# Side-chain requirements of a minibinder for a Panacea domain protein

The site on this target, an Antitoxin SocA-like Panacea domain-containing protein, poses a problem of mixed chemistry. Aliphatic and aromatic side chains, mostly on helices, lie among amides and lysines, so a binder must cover nonpolar surface without stranding polar groups away from water. All structures and outcomes here are computed predictions, not laboratory measurements.

Target sequence: MTHKALSVAAAMLEKARDRNIYLTPMQLLKLVYIAHGWTLGLLSRPLVDDDVEAWRYGPVIPAVYHAVKHYRDSPVSRIDTATPAHLDPEEADIVDQVLTIYGDKNGIMLSSITHQPNTPWDKTWRSFGKNAVISNDVIEAHYASLYEKSKPQETSPA

Starting binder, 78 residues: MTKKEFMELIVEEAKKVKTEEELKKLKEKVKSKIRSMSSSPIVQDPLNTVDHLDPAQLAYFVVLYFGTDKDLKDFLNQ

The two are predicted to dock like this:
Amino acid sequence: MTHKALSVAAAMLEKARDRNIYLTPMQLLKLVYIAHGWTLGLLSRPLVDDDVEAWRYGPVIPAVYHAVKHYRDSPVSRIDTATPAHLDPEEADIVDQVLTIYGDKNGIMLSSITHQPNTPWDKTWRSFGKNAVISNDVIEAHYASLYEKSKPQETSPA
Amino acid sequence: MTKKEFMELIVEEAKKVKTEEELKKLKEKVKSKIRSMSSSPIVQDPLNTVDHLDPAQLAYFVVLYFGTDKDLKDFLNQ
């Protein structure tokens, strides 16, 4: 089951607040994308049903950007147009881990890791240019590959 | 050692790197620190990023990953 990105962002803010983490628009935007990527890579299904676009400074979900850009560099307190998504246990676990690992990283760090060569952003940017949709297939392949690299290397036969 | 002390150590050691072997050892220090903070597969993204960095990029990365916003400002103003 997929969710609206704004509802996932609202759930992210709720979970962040419980951790005393206060997210700027850039942090929130990137964390929602990262959670979507790991959901694709770990669960083979999308977290959000919104399009992800390749913008100059990395992947963006435009609905989230527009909803929170008025906060500028200040913490986002709420998303007025959405209620927090009801995440299932696997989705919630991924969002919780994303917050635990990345919730204290500033937006520059988060943009940097999603903006590297050969990322879904880079492949889309180089092939189709700015504002092009980054397909879920490209995102899934990338995060699935990262997951495979995270596994203990198989020991050679002794 | 604090995160700030670790960050400062790596920044200084990156300036002294002369060989690929020295860079590989420095990268392993950074990756080991990241792994010590979490066993989640989600840390594989920054681990993979570290593998592709040159010494200057590695210094910048550890400031971004371990430092505060003030540390980043200070680093960029040097």

The starting binder sets helix 3 against target residues including Trp38, Ile101, Tyr102 and Leu146, while helix 4 meets target Lys105, Ile108 and Met109. Each design modifies the baseline, the best binder up to that point. Substitutions always refer to the binder.

## 1. Leucine 47 to isoleucine

Leu47, in helix 3, has no stable contact with the target. Benchmarked against the baseline, the isoleucine variant ranks higher for predicted binding and replaces it. Ile47 also has no steady partner, so the contacts leave the gain unexplained.

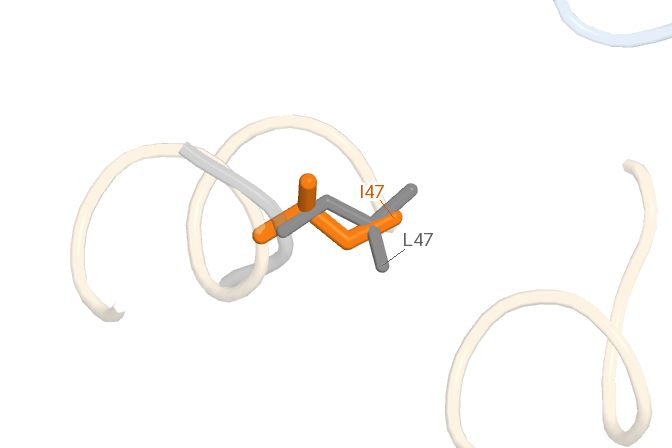
Leucine 47 to isoleucine, with no target residue near enough to draw; close-ups show old side chains in gray, new ones in orange and target residues in blue. In every panel, a dashed line is a polar contact in that particular model; some don't hold up in repeat predictions, and the text doesn't count them.

## 2. Serine 39 to lysine, histidine 52 to asparagine

Ser39 occupies a loop without lasting target contact, and His52, in helix 3, grazes target Gln116 and Pro117. The modelled variant associates more readily than the baseline, and both substitutions are kept. Asn52 hydrogen-bonds to target Gln116, while Lys39 finds no partner. The amide pairing is a plausible cause, though neither change is isolated.

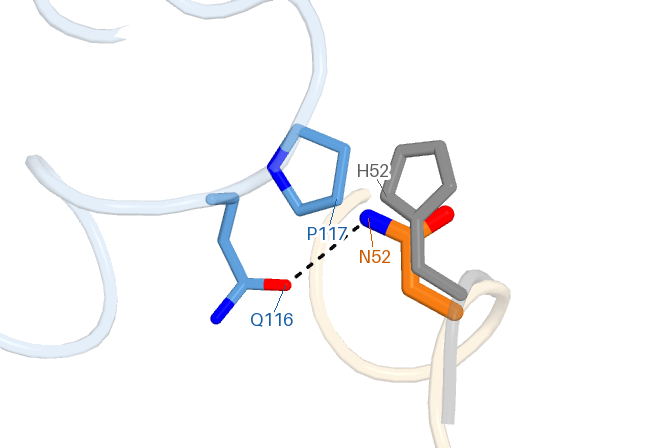
Histidine 52 to asparagine, beside target Gln116 and Pro117.

## 3. Glutamine 44 to tyrosine

Gln44, in helix 3, lies against target Leu146, Lys149 and Ser150. With tyrosine here, affinity is expected to fall, and the baseline stands. The ring meets the same three residues, and binder Asp45 gains a hydrogen bond to target Tyr143. These contacts do not account for the loss.

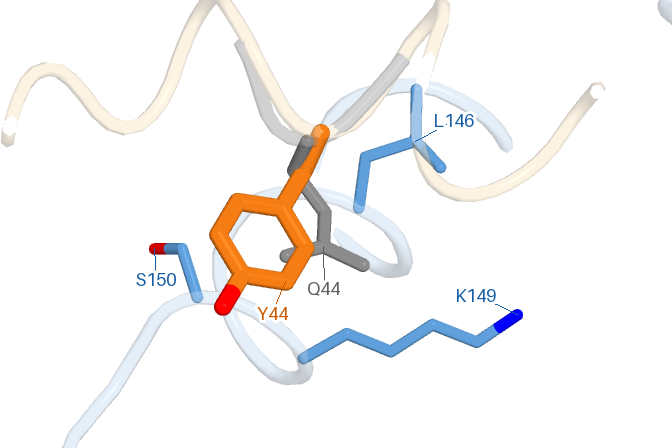
Glutamine 44 to tyrosine, with target Leu146, Lys149 and Ser150.

## 4. Lysine 3 to isoleucine, isoleucine 42 to lysine

Lys3, in helix 1, only brushes target Asp104. Ile42, in helix 3, nestles among target Trp38, Gln97, Ile101 and Tyr102, and its backbone hydrogen-bonds to the last. The predicted result is a large loss of affinity, and the pair is dropped. No reliable binding arrangement emerges. A charge in the largely nonpolar pocket is the likelier cause, but this design cannot separate the substitutions.

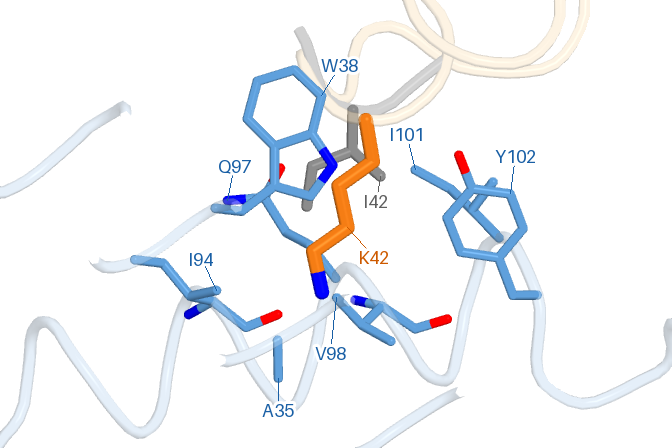
Isoleucine 42 to lysine, laid onto the earlier pose near target Trp38, Ile101 and Tyr102.

## 5. Isoleucine 42 to lysine

Here the same pocket residue changes while Lys3 stays. Relative to the baseline, the variant ranks far lower for predicted binding and is discarded. The complex again cannot be placed with confidence. Lys42 is therefore sufficient for the loss, probably because its ammonium group would give up water without finding a countercharge.

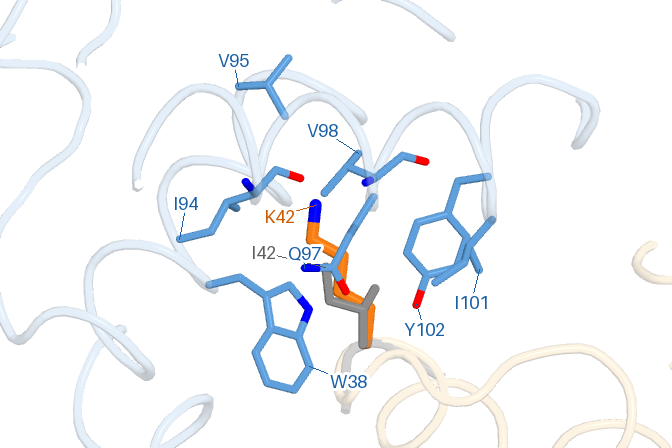
Isoleucine 42 to lysine, superposed on the earlier pose amid target Trp38, Val98, Ile101 and Tyr102.

## 6. Valine 43 to phenylalanine, aspartate 45 to glutamine

In helix 3, Val43 rests on target Ile101, and Asp45 on target Ile113 and Leu146. The variant is predicted to associate less readily, leaving the baseline unchanged. Phe43 reaches no new partner. Gln45 keeps the aspartate's contacts and hydrogen-bonds to target Trp38 and Tyr143. Extra bulk or the lost charge may outweigh those bonds.

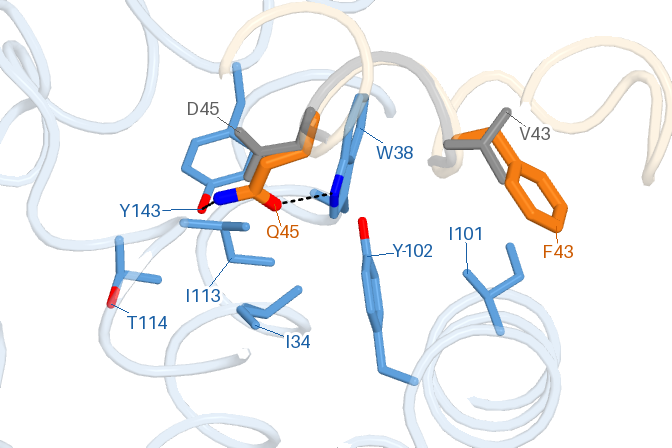
Valine 43 to phenylalanine and aspartate 45 to glutamine, with target Trp38, Ile101, Ile113 and Tyr143.

## 7. Tyrosine 65 to glutamate

Tyr65, in helix 4, covers target Lys105 and Met109. Should the binder carry glutamate instead, its computed affinity drops sharply, so tyrosine stays. Glu65 forms a salt bridge with target Lys105 and still touches Met109. Binder Asp45 engages target Tyr102, but binder Asn52 loses its hydrogen bond. The ion pair seems a poor replacement for a broad ring lying over methionine and the lysine's carbon chain.

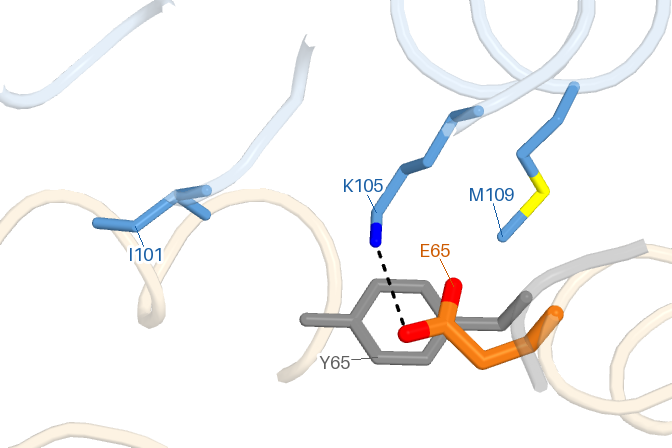
Tyrosine 65 to glutamate, beside target Lys105 and Met109.

## 8. Leucine 64 to alanine

Leu64, also in helix 4, contacts target Ile108 and Met109. The prediction points to a loss of affinity, and leucine is retained. Ala64 touches only target Met109, suggesting that a methyl group is too short to cover this hydrophobic patch.

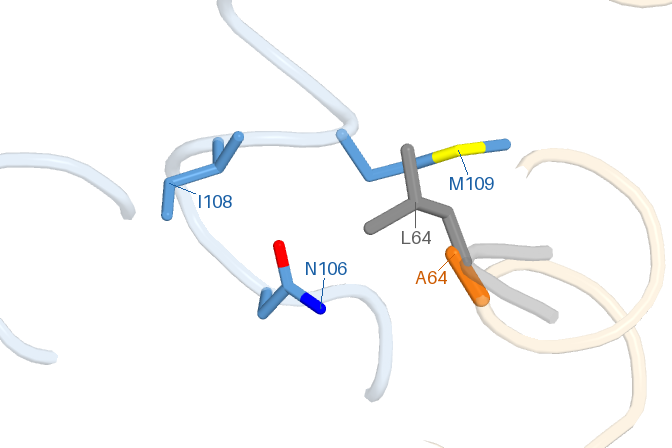
Leucine 64 to alanine, with target Asn106, Ile108 and Met109.

## 9. Glutamine 44 to arginine, leucine 64 to arginine

Gln44 borders target Leu146, Lys149 and Ser150, while Leu64 spans target Ile108 and Met109. Compared with the baseline, the double arginine variant ranks far lower for predicted binding and is set aside. Its placement on the target is uncertain. Arg44 might repel target Lys149, and Arg64 would bring charge to a nonpolar patch; either could be responsible.

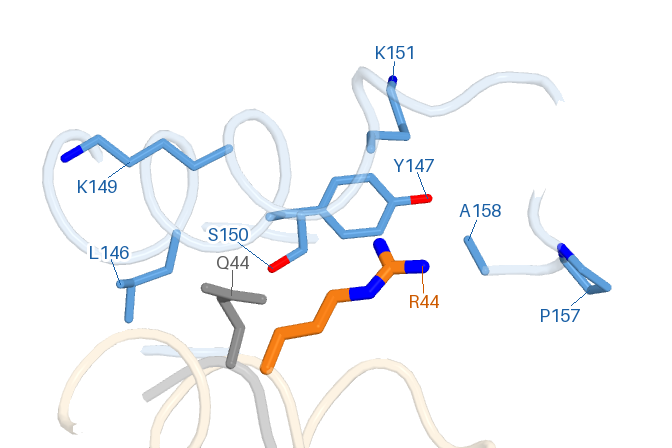
Glutamine 44 to arginine, near target Leu146, Lys149 and Ser150.

## 10. Glutamine 44 to tyrosine, proline 46 to alanine

Gln44 again starts beside target Leu146, Lys149 and Ser150, and Pro46, in helix 3, leans on target Tyr102. The modelled variant associates more readily and becomes the baseline.

Tyr44 exchanges target Leu146 for Trp38. Ala46 stays against target Tyr102, which now hydrogen-bonds to the binder backbone at positions 43 and 46 as well as 42. Binder Pro41 and Asp45 both reach target Trp38, although Asp45 leaves target Leu146 and binder Phe61 leaves target Met109.

Since Tyr44 alone lowers predicted binding in design 3, Ala46 makes the difference in this context. Replacing proline restores a backbone NH and may let the helix settle differently. Alanine is not tested without the tyrosine.

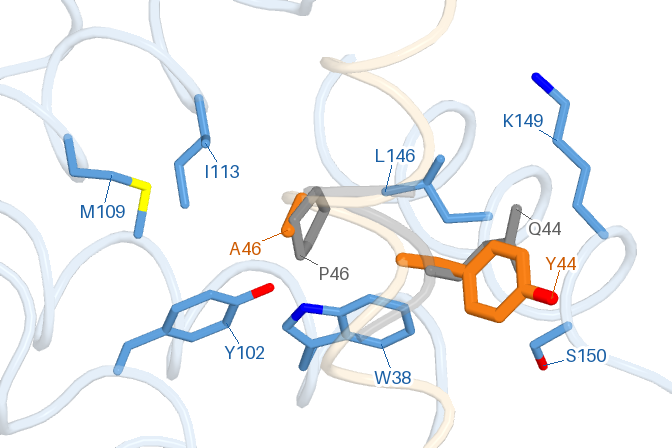
Glutamine 44 to tyrosine and proline 46 to alanine, with target Trp38, Tyr102, Lys149 and Ser150.

## 11. Valine 43 to glycine, tyrosine 65 to valine

Val43 contacts target Ile101 and bonds through its backbone to Tyr102; binder Tyr65 overlies target Lys105 and Met109. With both substitutions, affinity is expected to fall steeply, and neither is kept. Gly43 retains only the backbone bond, Val65 reaches only target Met109, and binder Pro41, Asp45 and Ala46 each lose an interaction. Reduced nonpolar coverage at either position could contribute, as could glycine's flexibility.

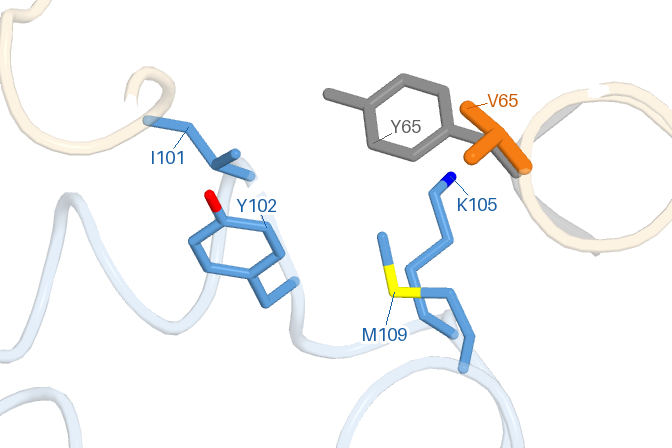
Tyrosine 65 to valine, near target Lys105 and Met109.

## 12. Isoleucine 42 to alanine, leucine 72 to isoleucine

Ile42 now contacts target Trp38, Gln97, Val98, Ile101 and Tyr102, whereas Leu72, in helix 5, skims target Asn106. The computed outcome is a loss of affinity, so the baseline holds. Ala42 keeps the backbone bond but packs only against target Trp38, a contact that binder Tyr44 loses. Ile72 remains peripheral, making an underfilled pocket the likelier explanation.

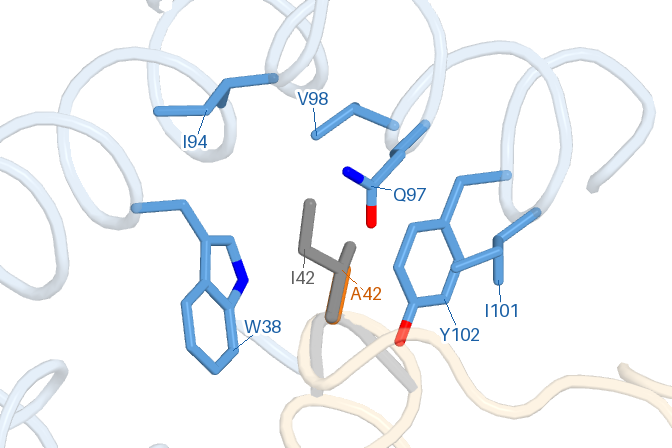
Isoleucine 42 to alanine, among target Trp38, Gln97, Val98, Ile101 and Tyr102.

## 13. Aspartate 45 to glutamate, leucine 64 to phenylalanine

Asp45 hydrogen-bonds to target Trp38 and Tyr143 and lies against Tyr102 and Ile113. Binder Leu64 covers target Ile108 and Met109. Benchmarked against the baseline, this variant ranks lower for predicted binding and is not adopted. Glu45 preserves both bonds but trades target Tyr102 for Ile34, while Phe64 adds target Asn106. Binder Pro41 and Tyr44 lose target Trp38, so one or both larger residues may disturb the fit.

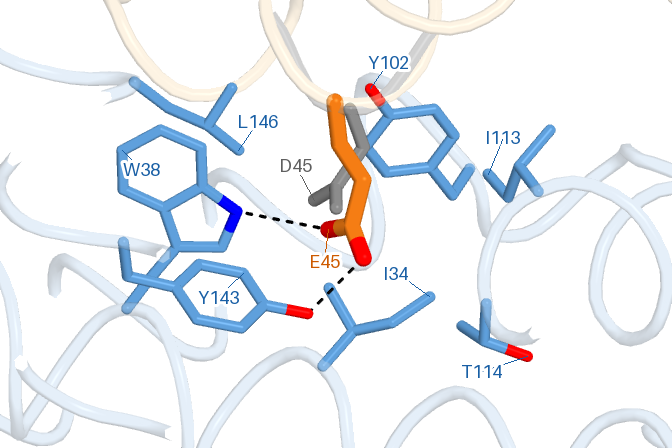
Aspartate 45 to glutamate, with target Ile34, Trp38, Ile113 and Tyr143.

## 14. Tyrosine 60 to phenylalanine

Tyr60, in helix 4, makes glancing contact with target Ile108. The variant is predicted to associate about as readily as the baseline, which remains in place. Phe60 settles against target Ile108, and binder Phe61 regains target Met109. Neither the hydroxyl nor this added packing appears to matter much.

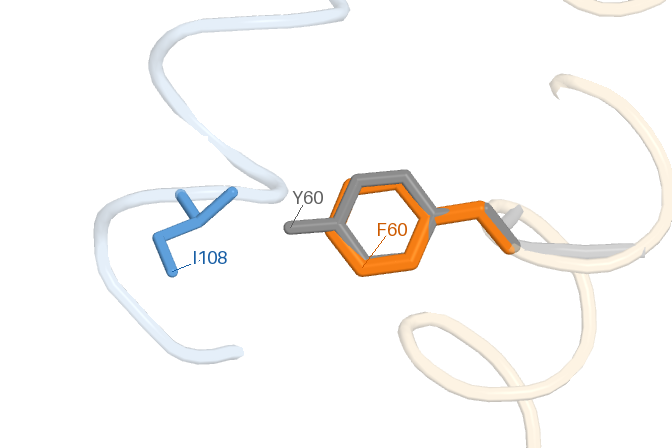
Tyrosine 60 to phenylalanine, beside target Ile108.

## 15. Isoleucine 42 to tyrosine, alanine 46 to methionine

Ile42 fills the pocket between target Trp38 and Ile101, and Ala46 abuts target Tyr102. Should the binder carry both larger residues, its modelled affinity falls, so they are rejected. Tyr42 adds target Leu42 to its partners, and Met46 extends to target Ile101 and Ile113. However, the backbone bonds from binder positions 43 and 46 to target Tyr102 disappear, as does the bond from binder Ser40 to target Gln97. The added bulk may push the helix out of position.

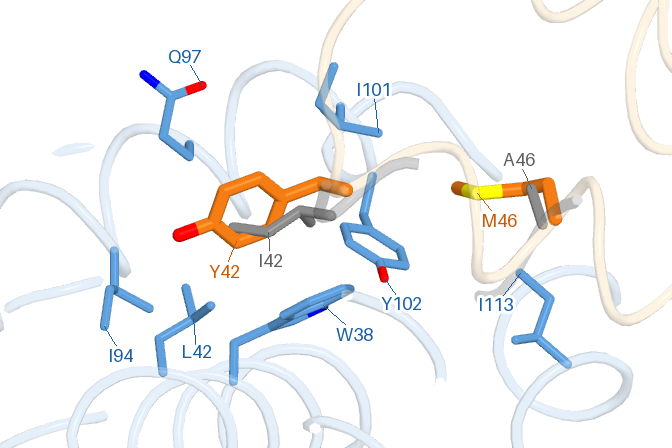
Isoleucine 42 to tyrosine and alanine 46 to methionine, with target Trp38, Leu42, Ile101, Tyr102 and Ile113.

## 16. Isoleucine 42 to tyrosine, aspartate 45 to isoleucine

Ile42 occupies its pocket, while Asp45 bonds to target Trp38 and Tyr143. The prediction indicates a large loss of affinity, and the baseline is unchanged. The binder docks differently, with Tyr42 against target Asp93 and Gln97, and Ile45 against target Trp38, Leu42, Ile94 and Gln97. Since Tyr42 stays in the pocket in design 15, the shift may involve isoleucine's inability to replace the aspartate's hydrogen bonds.

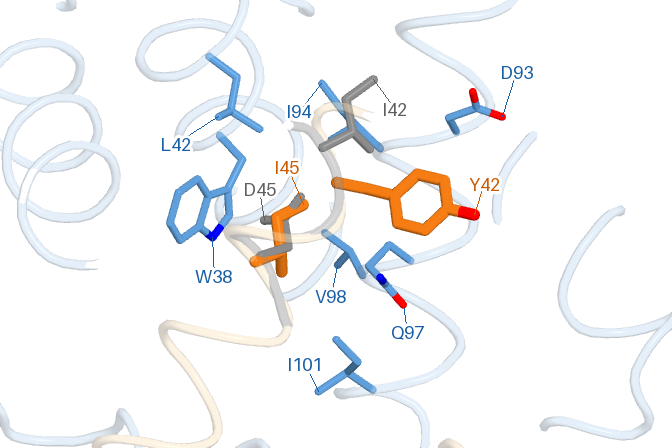
Isoleucine 42 to tyrosine and aspartate 45 to isoleucine, with the old binder laid onto the new pose near target Trp38, Asp93 and Gln97.

## 17. Isoleucine 42 to glycine

This substitution removes the side chain held by target Trp38, Gln97, Val98, Ile101 and Tyr102. Relative to the baseline, the variant ranks far lower for predicted binding and is discarded. Gly42 keeps only its backbone bond to target Tyr102, binder Val43 loses its contacts, and binder Ser40 releases target Gln97. An empty pocket and a looser backbone probably unsettle the whole segment.

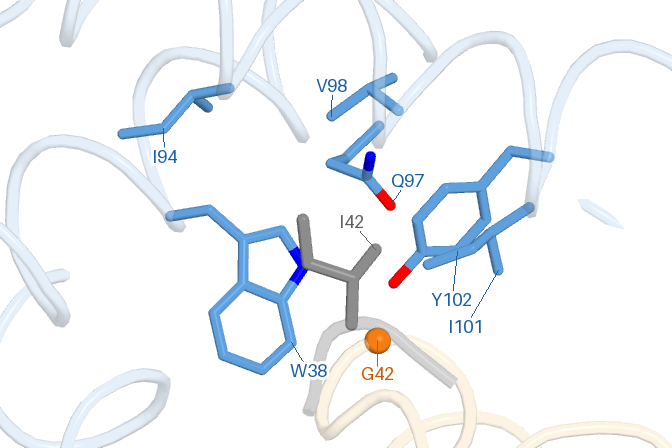
Isoleucine 42 to glycine, surrounded by target Trp38, Gln97, Val98, Ile101 and Tyr102.

## 18. Isoleucine 42 to alanine, asparagine 52 to glutamine

Ile42 sits in the pocket beside target Trp38, and Asn52 hydrogen-bonds to target Gln116. The modelled variant associates less readily and is not carried forward. Ala42 again retains only its packing on target Trp38 and its backbone bond, while the longer Gln52 merely grazes target Gln116 and Pro117. The resemblance to design 12 implicates alanine, although the lost amide bond may contribute.

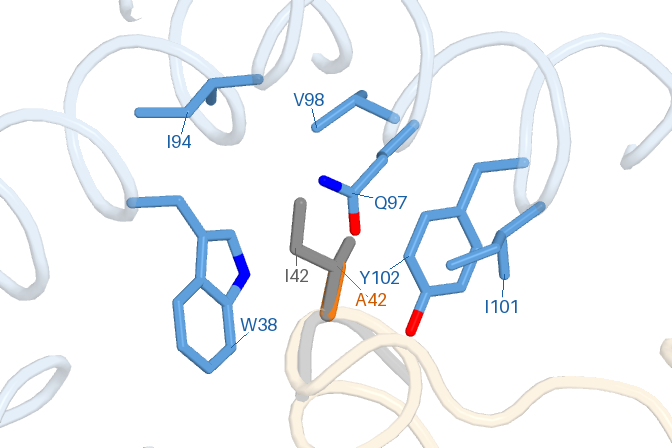
Isoleucine 42 to alanine, near target Trp38, Val98, Ile101 and Tyr102.

## 19. Serine 38 to glycine, proline 41 to glutamate

Ser38, in a loop, lightly touches target Ile101. Pro41, in helix 3, rests against target Trp38 and Tyr147. With both substitutions, affinity is expected to drop sharply, and the baseline stands. Gly38 remains marginal, and Glu41 adds target Leu42 to proline's partners. Binder Val43 loses its backbone bond, and binder Tyr44 leaves target Trp38. A carboxylate among nonpolar groups, or a more flexible approach to the helix, could explain the result.

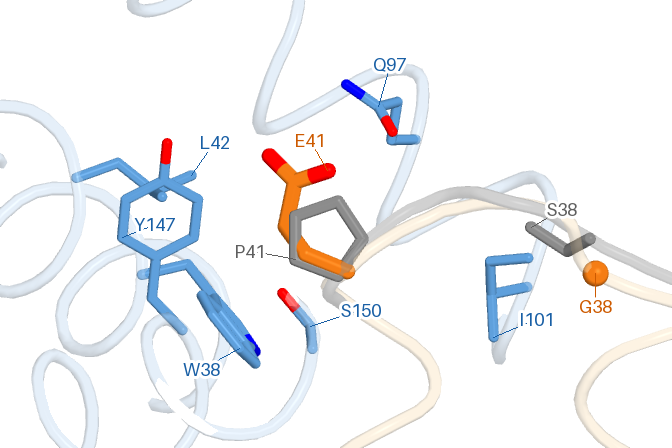
Serine 38 to glycine and proline 41 to glutamate, with target Trp38, Leu42, Ile101 and Tyr147.

## The resulting binder

Design 10 is the best overall, with a confidently modelled interface and far better predicted binding than the start. It carries serine 39 to lysine, glutamine 44 to tyrosine, proline 46 to alanine, leucine 47 to isoleucine and histidine 52 to asparagine.

Final sequence: MTKKEFMELIVEEAKKVKTEEELKKLKEKVKSKIRSMSKSPIVYDAINTVDNLDPAQLAYFVVLYFGTDKDLKDFLNQ

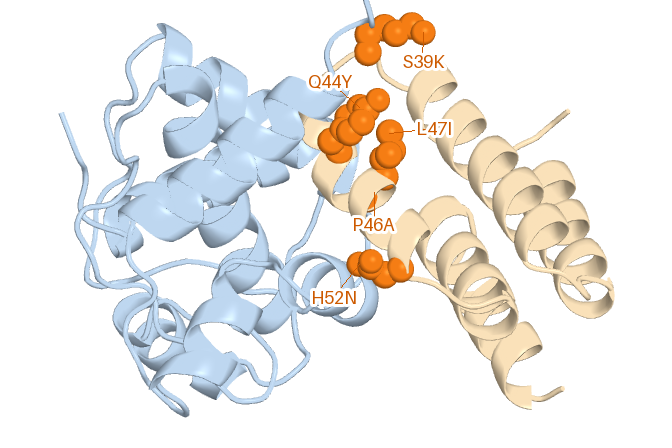
The final complex, with the target pale blue, the binder pale orange and side chains that differ from the start as orange spheres.

## What the target wants from a binder

The predictions favor a medium-sized, branched hydrophobic residue at binder position 42, filling the pocket formed by target Trp38, Gln97, Val98, Ile101 and Tyr102. On helix 4, they favor leucine at 64 over target Ile108 and Met109, and tyrosine at 65 across target Lys105 and Met109. Single substitutions support all three preferences.

Evidence from paired substitutions favors compact nonpolar residues at binder positions 41, 43 and 46, with the backbone close enough to hydrogen-bond to target Tyr102. It also supports short polar side chains: Asp45 for target Trp38 and Tyr143, and Asn52 for target Gln116. Tyr44 is favored with alanine at 46, but not with proline.

The predictions argue against lysine or glycine at 42, glutamate at 65 and alanine at 64, and less directly against enlarging the residues at 42, 43, 45 and 46. An added contact, even a salt bridge, does not ensure better predicted binding when the surrounding fit suffers.